Editing a nanobody against an Adhaeribacter anti-sigma factor antagonist

An exposed leucine marks the binding site on this anti-sigma factor antagonist from Adhaeribacter. It lies on a largely hydrophobic helical face, bordered by a loop carrying a tyrosine and a serine.

The target sequence: MQVTHQKTPDSFVITIKGDIDATTSILVDSEINKIYGSPLKNLWIDCSEVQYLSSAGVGVFISHLQNLRKYKISLTLYGLKPKLKSVFSVLGLEHYLTLQPSLKDLSGIIIQELD

The starting nanobody: QVQLVESGGGLVQAGGSLRLSCAASGNIGGIRTMGWYRQTPGSQRELVATIIIYPRNLAGNTNYVDSVKGRFTISGDNAKNTVYLQMSSLKPEDTAVYYCNLVQFEDSPGEVPTYWGQGTQVTVSS

Predicted complex (target, then binder):
């Protein structure tokens, strides 16, 4: 499992490769926490290479929602496989975060692609 | 299976208050989103309020339809597997059958089942 980040002029981008479970979710949590030391207001998470997402993995995103709102940071998950996207949709998490199709170009297009 | 039982509905004059309760029982676990929906005859159920219940982190996140913001408050009591809807400054247009909803996600079996209560009538007279 690999979690990396990069910054664009207006966004903090996290890329996740592999499964997110109780053990690996700690790495995702650690990467998300880095945005709070940054002036950026967009948190983009590329999930296109995530095959499995446990309840602990979903819980990491939930645990950050209050702080992201406090700091006025928008959270967007990109490229979730259909079954995983359905979990977020049925749980009603789209009231709290944004789900988008897979990314093609992080520099400008991804904020305009809508499902 | 999960069972949801609503209570607290009734008749109230405009400007009044009611508190709805929804008690959940059965196989309750994982990440849960509970909420209240309302329905008038001939219409689809409308979202009123939701609360996310995450067992590892007990802090909840709430969401409301614009028409009830500032008047209704959703809250939970995890020890009793119960959520509440405190309704204040009630208007005749709040008259509806109110349904409790629960959606839960557990790793085994990995499904996201949805459950509904039988509904409780709220009537607001002018």
């Amino acid at each position: 499992m690999q979690v990396t980040h990069q910054k664009t002029p207006d966004s903090f981008v996290i890329t996740i490769k592999g499964d997110i479970d109780a053990t690996t979710s700690i790495l995702v949590d650690s990467e998300i926490n880095k945005i709070y030391g940054s002036p950026l207001k967009n948190l983009w998470i590329d999930c296109s290479e995530v095959q499995y997402l446990s309840s602990a993995g979903v819980g990491v995103f939930i645990s950050h929602l209050q702080n992201l709102r406090k700091y006025k940071i928008s959270l967007t998950l990109y490229g979730l496989k259909p079954k995983l996207k359905s979990v977020f949709s049925v749980l009603g998490l789209e009231h709290y975060l944004t789900l988008q199709p897979s990314l093609k170009d992080l520099s400008g297009i991804i904020i305009q692609e809508l499902d | 299976q999960v069972q949801l039982v609503e209570s607290g509905g009734g008749l109230v004059q405009a400007g009044g208050s009611l508190r709805l309760s929804c008690a959940a029982s059965g196989n309750i676990g994982g990440i849960r989103t509970m909420g209240w929906y309302r329905q008038t005859p001939g219409s689809q159920r409308e979202l009123v309020a939701t609360i996310i219940i995450y067992p590892r982190n007990l802090a909840g996140n709430t969401n409301y339809v614009d028409s009830v913001k500032g008047r209704f408050t959703i809250s939970g009591d995890n020890a009793k597997n119960t959520v509440y809807l405190q309704m204040s400054s009630l208007k005749p247009e709040d008259t509806a059958v109110y349904y409790c909803n629960l959606v839960q996600f557990e790793d085994s079996p990995g499904e996201v089942p949805t459950y509904w209560g039988q509904g409780t009538q709220v009537t607001v007279s002018s």

All structures and binding effects were computed with a model, not measured. Numbering is sequential along each chain.

In the starting model, the binder's Ile31 in CDR1 and Val103, Phe105 and Val112 in CDR3 surrounded that leucine, target Leu91. CDR2 and the adjoining framework reached toward target Tyr96.

Design 1 changed the binder's isoleucine 31 to leucine, threonine 33 to isoleucine, tyrosine 54 to arginine and arginine 56 to valine. Ile31 had touched target Ser55, Val58, Ile62 and Leu91, Thr33 had hydrogen-bonded to Leu91's backbone, Tyr54 had covered target Gly59, and Arg56 had no steady partner. The predicted outcome was a greatly destabilized complex. No reliable pose emerged, though isoleucine's lack of a hydroxyl at position 33 may have contributed.

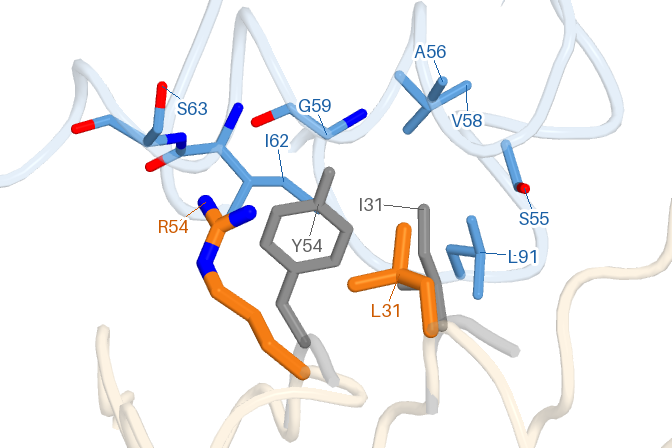
Isoleucine 31 to leucine and tyrosine 54 to arginine, overlaid on the earlier pose, with old side chains gray, new ones orange and target residues, including Gly59 and Leu91, blue. Here and below, any dashes link polar atoms that lie close in one sampled model; the text counts only contacts that most of the models share.

Design 2 changed threonine 50 to valine, tyrosine 54 to isoleucine, arginine 56 to threonine and alanine 59 to phenylalanine, all in CDR2. Besides Tyr54 on target Gly59, Thr50 had grazed target Tyr96, and Ala59 target Gln66. This binder was predicted to fall far short of the start. It could not be placed confidently, leaving the cause unclear.

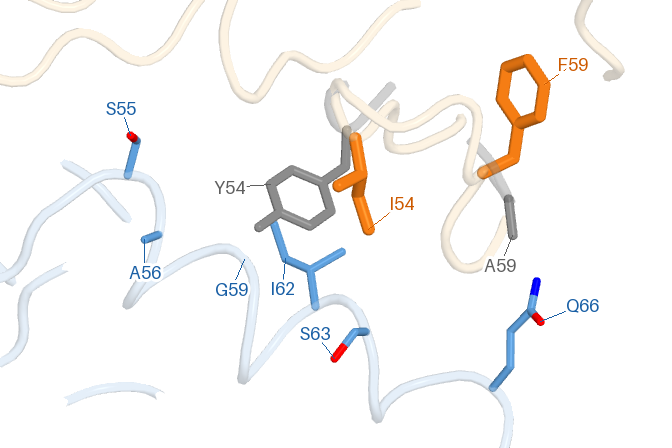
Tyrosine 54 to isoleucine and alanine 59 to phenylalanine, near target Gly59 and Gln66.

Design 3 changed phenylalanine 105 to tyrosine and aspartate 107 to valine. Phe105 had lain against target Ser54, Ser55, Val58, Val87 and Leu91, while Asp107 hydrogen-bonded to Ser55's side chain and backbone. The computed verdict was sharply reduced binding, without a dependable pose. Valine's inability to make those bonds was a plausible cause.

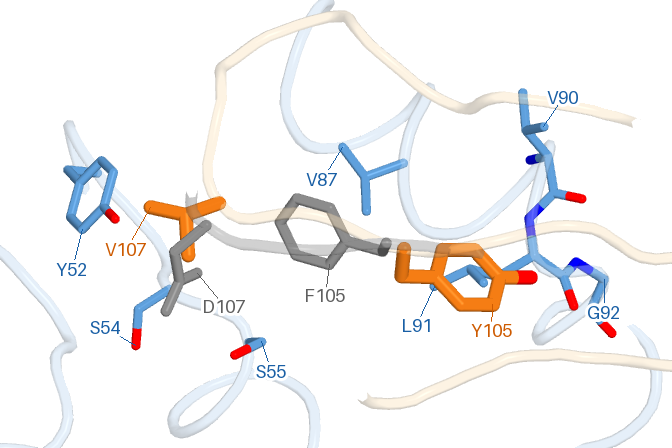
Phenylalanine 105 to tyrosine and aspartate 107 to valine, overlaid near target Ser55 and Val87.

Design 4 changed tyrosine 54 to isoleucine, valine 103 and phenylalanine 105 to tryptophan, and threonine 114 to asparagine. Val103 had touched target Val90 and Leu91, and Thr114 had brushed Val90. Against the start, predicted binding was worse. Trp105 reached target Leu53, but Trp103 and the binder's Val112 lost Leu91, perhaps because the bulky rings shifted CDR3.

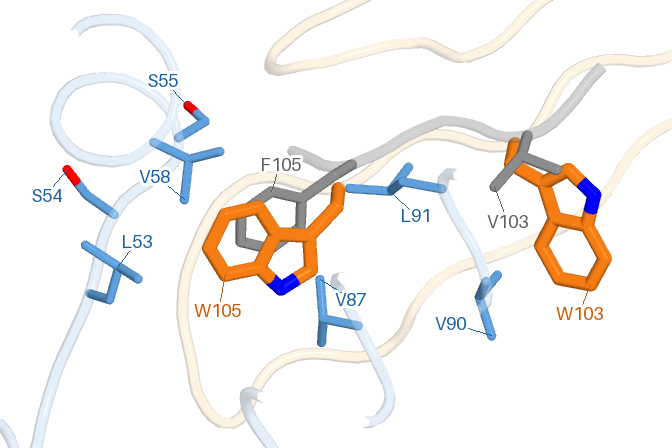
Valine 103 and phenylalanine 105 to tryptophan, near target Val90 and Leu91.

Design 5 changed isoleucine 31 to valine, threonine 33 to glutamate and isoleucine 52 to aspartate. The first two had met target Leu91, while Ile52 nestled against target Ile62, Leu93 and Tyr96. The model returned severely impaired binding and no trustworthy pose. Burying carboxylates against this nonpolar surface was probably costly.

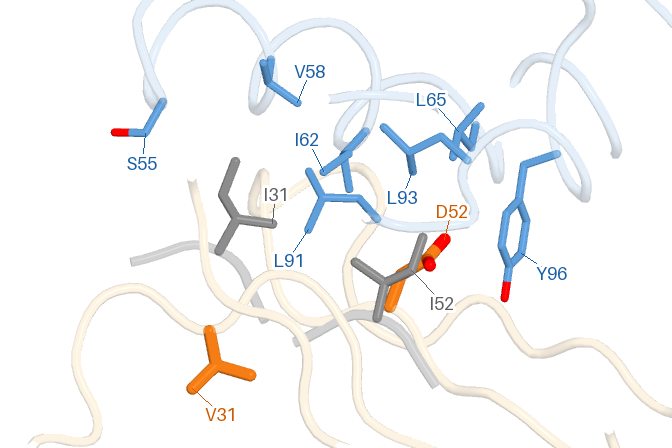
Isoleucine 31 to valine and isoleucine 52 to aspartate, overlaid near target Ile62 and Leu93.

Design 6 changed isoleucine 31 to leucine, isoleucine 52 to phenylalanine, phenylalanine 105 to tyrosine and threonine 114 to alanine. All but Thr114 had rested squarely on the hydrophobic face. Relative to the start, the modelled interaction was much weaker. Leu31 lost target Leu91, although Phe52 gained it and Tyr105 hydrogen-bonded to target Leu53's backbone. These contacts did not explain so large a drop.

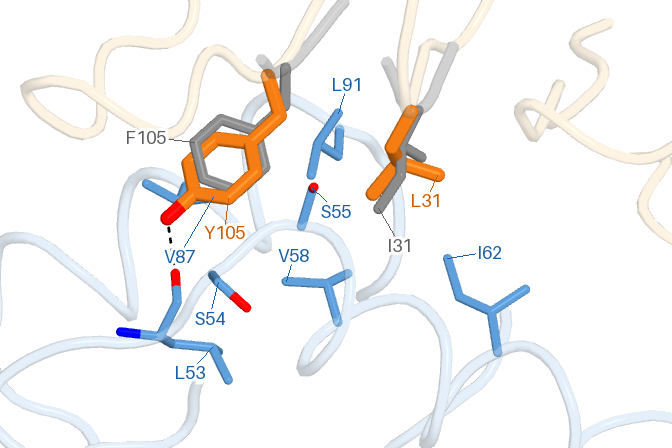
Phenylalanine 105 to tyrosine and isoleucine 31 to leucine, near target Leu53 and Leu91.

Design 7 changed isoleucine 52 to leucine and glycine 110 to glutamine. Ile52 had touched target Ile62, Leu93 and Tyr96, whereas Gly110 in CDR3 had no steady partner. The predicted outcome was a more stable complex, and both edits were kept. Leu52 held the same partners, while Gln110 met target Tyr52 and hydrogen-bonded to target Leu53's backbone. Framework Asn61 also gained a bond to target Arg69. Reaching the target's loop may have helped, but neither edit was tested alone.

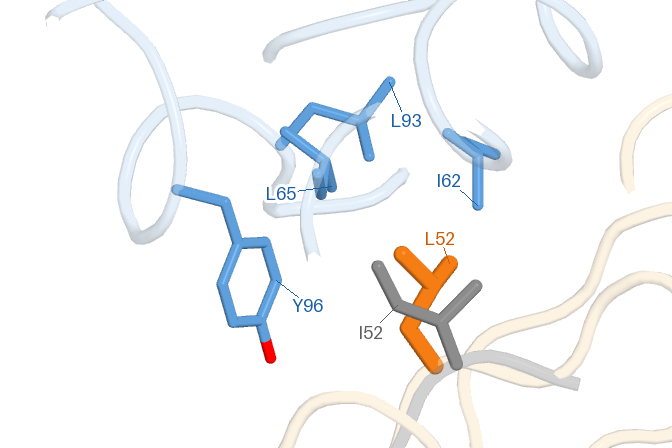
Isoleucine 52 to leucine, near target Ile62, Leu93 and Tyr96.

Design 8 changed leucine 52 to phenylalanine, tyrosine 54 to arginine, phenylalanine 105 to tryptophan and aspartate 107 to asparagine. The old residues had spanned the site from target Tyr96 to Ser55. This binder was predicted to badly underperform the best design so far. Its pose was uncertain, leaving both extra bulk and altered charge as suspects.

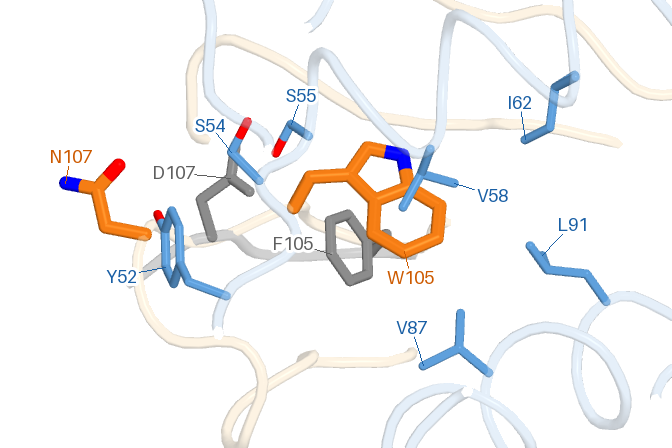
Phenylalanine 105 to tryptophan and aspartate 107 to asparagine, near target Ser55 and Val87.

Design 9 changed isoleucine 31 to valine, aspartate 107 to glutamate and proline 109 to arginine. Ile31 had sat on the hydrophobic face, Asp107 had bonded to target Ser55, and Pro109 had no lasting contact. The computed verdict was improved binding, and all three edits were carried forward. Val31 kept isoleucine's partners, and Arg109 stayed free. Glu107 held Ser55 and added a hydrogen bond to target Tyr52, so its extra reach may have helped.

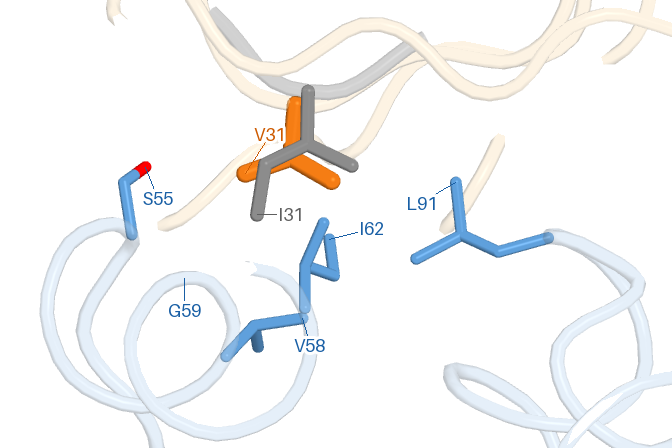
Isoleucine 31 to valine, near target Val58, Ile62 and Leu91.

Design 10 changed glycine 30 to aspartate, glutamate 107 to aspartate and glutamine 110 to threonine. Gly30 had been free, while Glu107 and Gln110 gripped the target around Tyr52. The predicted advantage went to the best design so far. Asp107 lost glutamate's hydrogen bonds, Thr110 only grazed target Lys83, and binder Val103 and Val112 left target Leu91. Shortening both side chains together may have loosened CDR3.

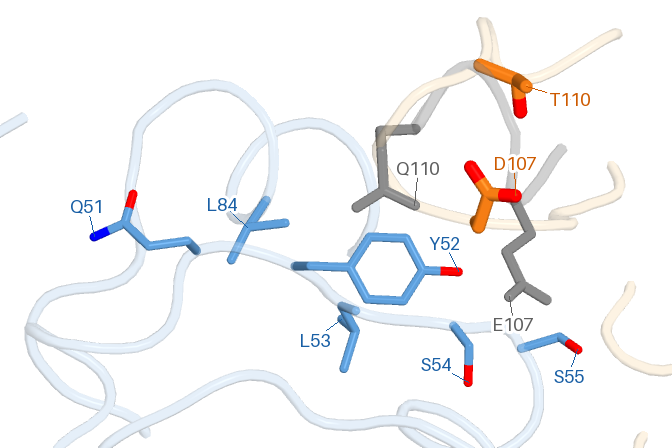
Glutamate 107 to aspartate and glutamine 110 to threonine, near target Tyr52 and Ser55.

Design 11 changed asparagine 57 and alanine 59 to tyrosine, valine 103 to glutamate and glutamine 110 to isoleucine. Asn57 and Gln110 had bonded to the target backbone at Ile62 and Leu53 respectively, and Val103 had touched target Val90 and Leu91. The model gave greatly impaired binding and no settled pose. Lost hydrogen bonds or an acid beside nonpolar residues could have been responsible.

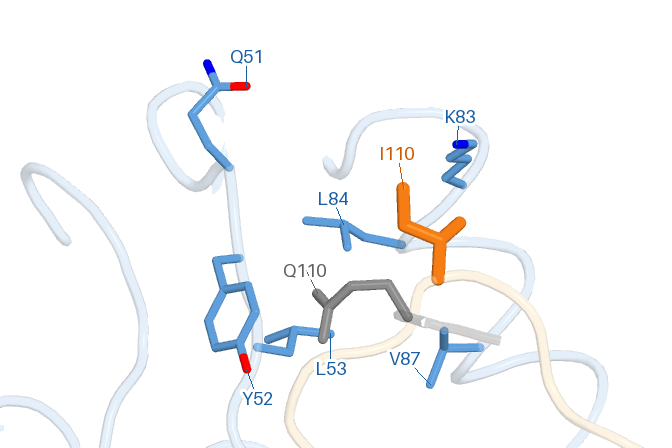
Glutamine 110 to isoleucine, overlaid near target Tyr52 and Leu53.

Design 12 changed tyrosine 54 to glycine, valine 103 to arginine and phenylalanine 105 to leucine. Their target partners had included Ile62, Leu91 and Val58 respectively. The modelled interaction was about as strong as before, and the edits were not kept. Gly54 and Leu105 shed contacts, but Arg103 hydrogen-bonded to target Val90's backbone, and binder Val31's backbone to target Ser55, possibly compensating.

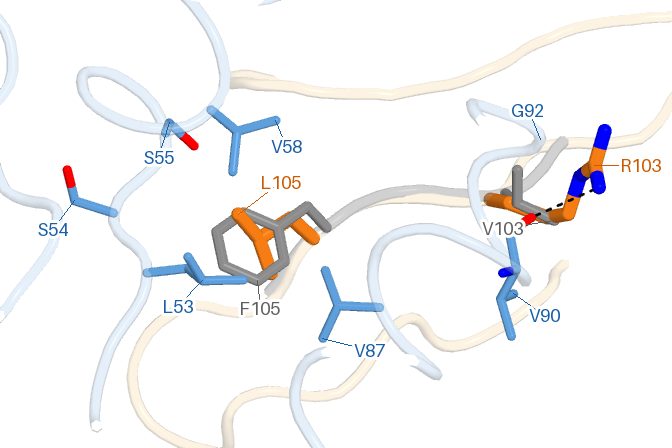
Phenylalanine 105 to leucine and valine 103 to arginine, near target Val87 and Val90.

Design 13 changed leucine 58 to serine and glutamine 110 to threonine. Leu58 in CDR2 had no steady partner, while Gln110 held target Tyr52 and Leu53. The predicted outcome was a far less stable complex, with no reliable pose. The contacts could not settle why, though Leu58 may have supported its own loop.

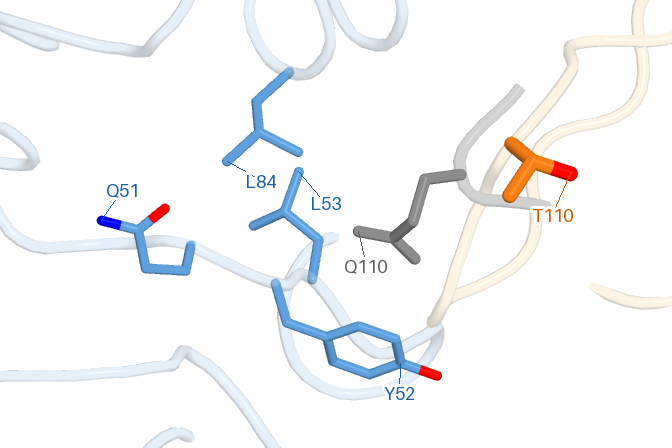
Glutamine 110 to threonine, overlaid near target Tyr52 and Leu53.

Design 14 changed tyrosine 54 to glutamine, phenylalanine 105 to tryptophan, glutamine 110 to asparagine and valine 112 to threonine. Val112 had touched target Val87, Val90 and Leu91, and both Phe105 and Gln110 had reached target Leu53. This binder was predicted to trail the best design so far by a wide margin. Trp105 and Asn110 missed Leu53, and binder Val31, Val103 and Thr112 all lost Leu91, suggesting that the hydrophobic center had opened.

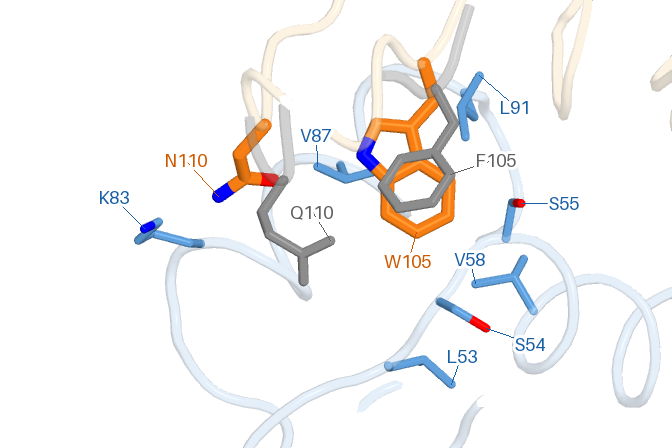
Phenylalanine 105 to tryptophan and glutamine 110 to asparagine, near target Lys83 and Val87.

Design 15 changed threonine 33 to methionine, leucine 52 to arginine and phenylalanine 105 to proline. Thr33 had bonded to target Leu91, while the others covered nonpolar patches around target Leu93 and Val87. The computed verdict was drastically reduced binding, without a credible pose. A missing hydroxyl, a buried charge or a kinked CDR3 could each have contributed.

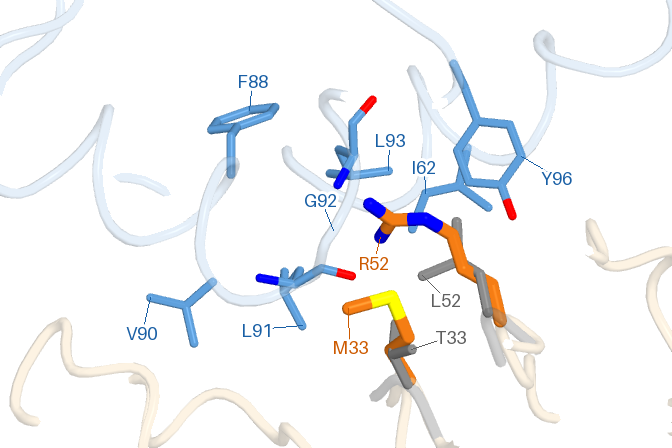
Leucine 52 to arginine and threonine 33 to methionine, overlaid near target Leu91 and Leu93.

Design 16 changed proline 55 and arginine 56 to glycine, glutamine 110 to threonine and proline 113 to isoleucine. Only Gln110 had steady partners, target Tyr52 and Leu53. The predicted advantage went to the variant, and its edits were kept. Thr110 settled against target Lys83 and Leu84, while Glu107 let go of Tyr52. Because Thr110 had also appeared in two poorer designs, the gain probably depended on the accompanying edits, perhaps through loops relaxing without their prolines.

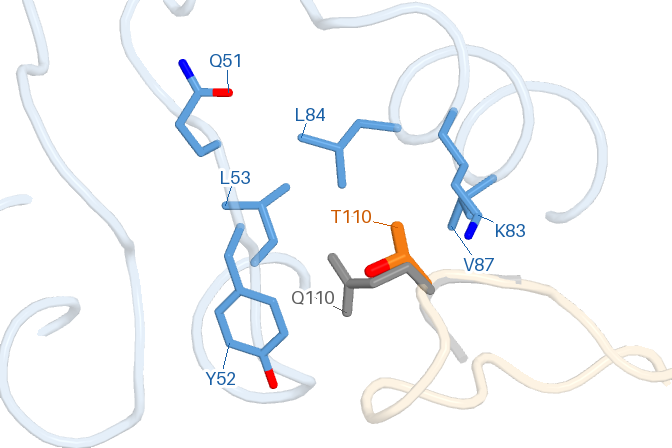
Glutamine 110 to threonine, near target Tyr52, Lys83 and Leu84.

Design 17 changed threonine 33 to isoleucine and phenylalanine 105 to serine. Thr33 had bonded to target Leu91's backbone, and Phe105 had covered target Leu53 through Ser55, Val58 and Val87. The model reported heavily impaired binding and could not place the binder with confidence. Losing a hydrogen bond and a broad nonpolar contact together was the likely reason.

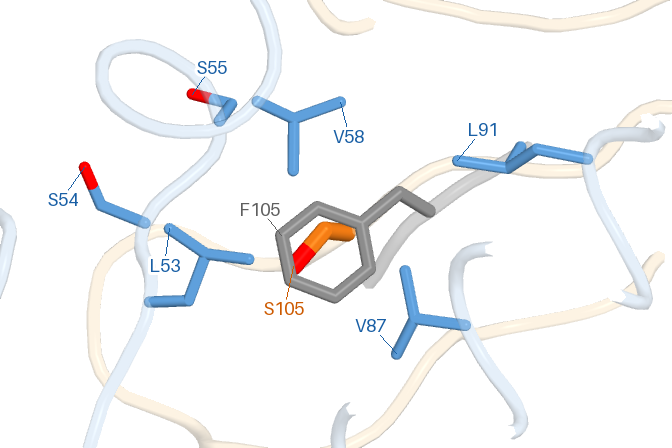
Phenylalanine 105 to serine, near target Leu53, Val58 and Val87.

The best overall was design 16, predicted to bind far better than the start, with a confidently modelled interface. It carried Val31, Leu52, Gly55, Gly56, Glu107, Arg109, Thr110 and Ile113.

Its sequence: QVQLVESGGGLVQAGGSLRLSCAASGNIGGVRTMGWYRQTPGSQRELVATILIYGGNLAGNTNYVDSVKGRFTISGDNAKNTVYLQMSSLKPEDTAVYYCNLVQFEESRTEVITYWGQGTQVTVSS

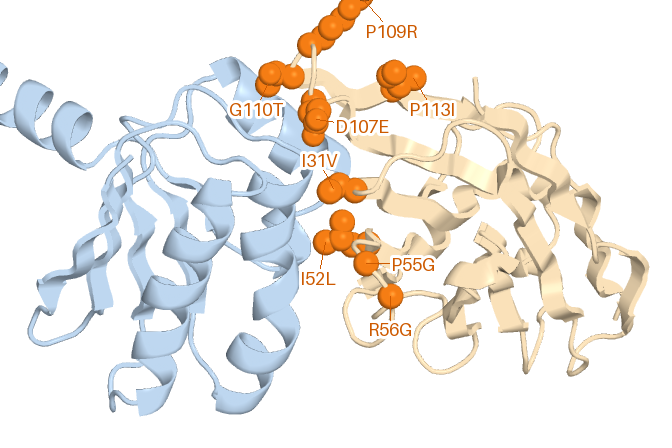
The whole final complex, with the target pale blue, the binder pale orange and side chains that differ from the start as orange spheres.

Since edits always came in groups, preferences at single positions remained inferences. The predictions favored modest aliphatic side chains on the target's hydrophobic face: valines at binder positions 31, 103 and 112 around target Val90 and Leu91, and leucine at 52 against target Ile62, Leu93 and Tyr96. Phenylalanine suited binder position 105, although leucine was tolerated alongside Arg103 and Gly54.

Around that center they favored polar anchors: binder Thr33 on target Leu91's backbone, an acid at 107 on target Ser55, and framework Asn61 through Asn63 on target Arg69, His95 and Tyr96. Binder position 110 took glutamine or threonine, depending on the other edits. The predictions disfavored every design that replaced Thr33, put a charge or an aromatic ring at 52, removed the acid at 107, or placed tyrosine, tryptophan, proline or serine at 105.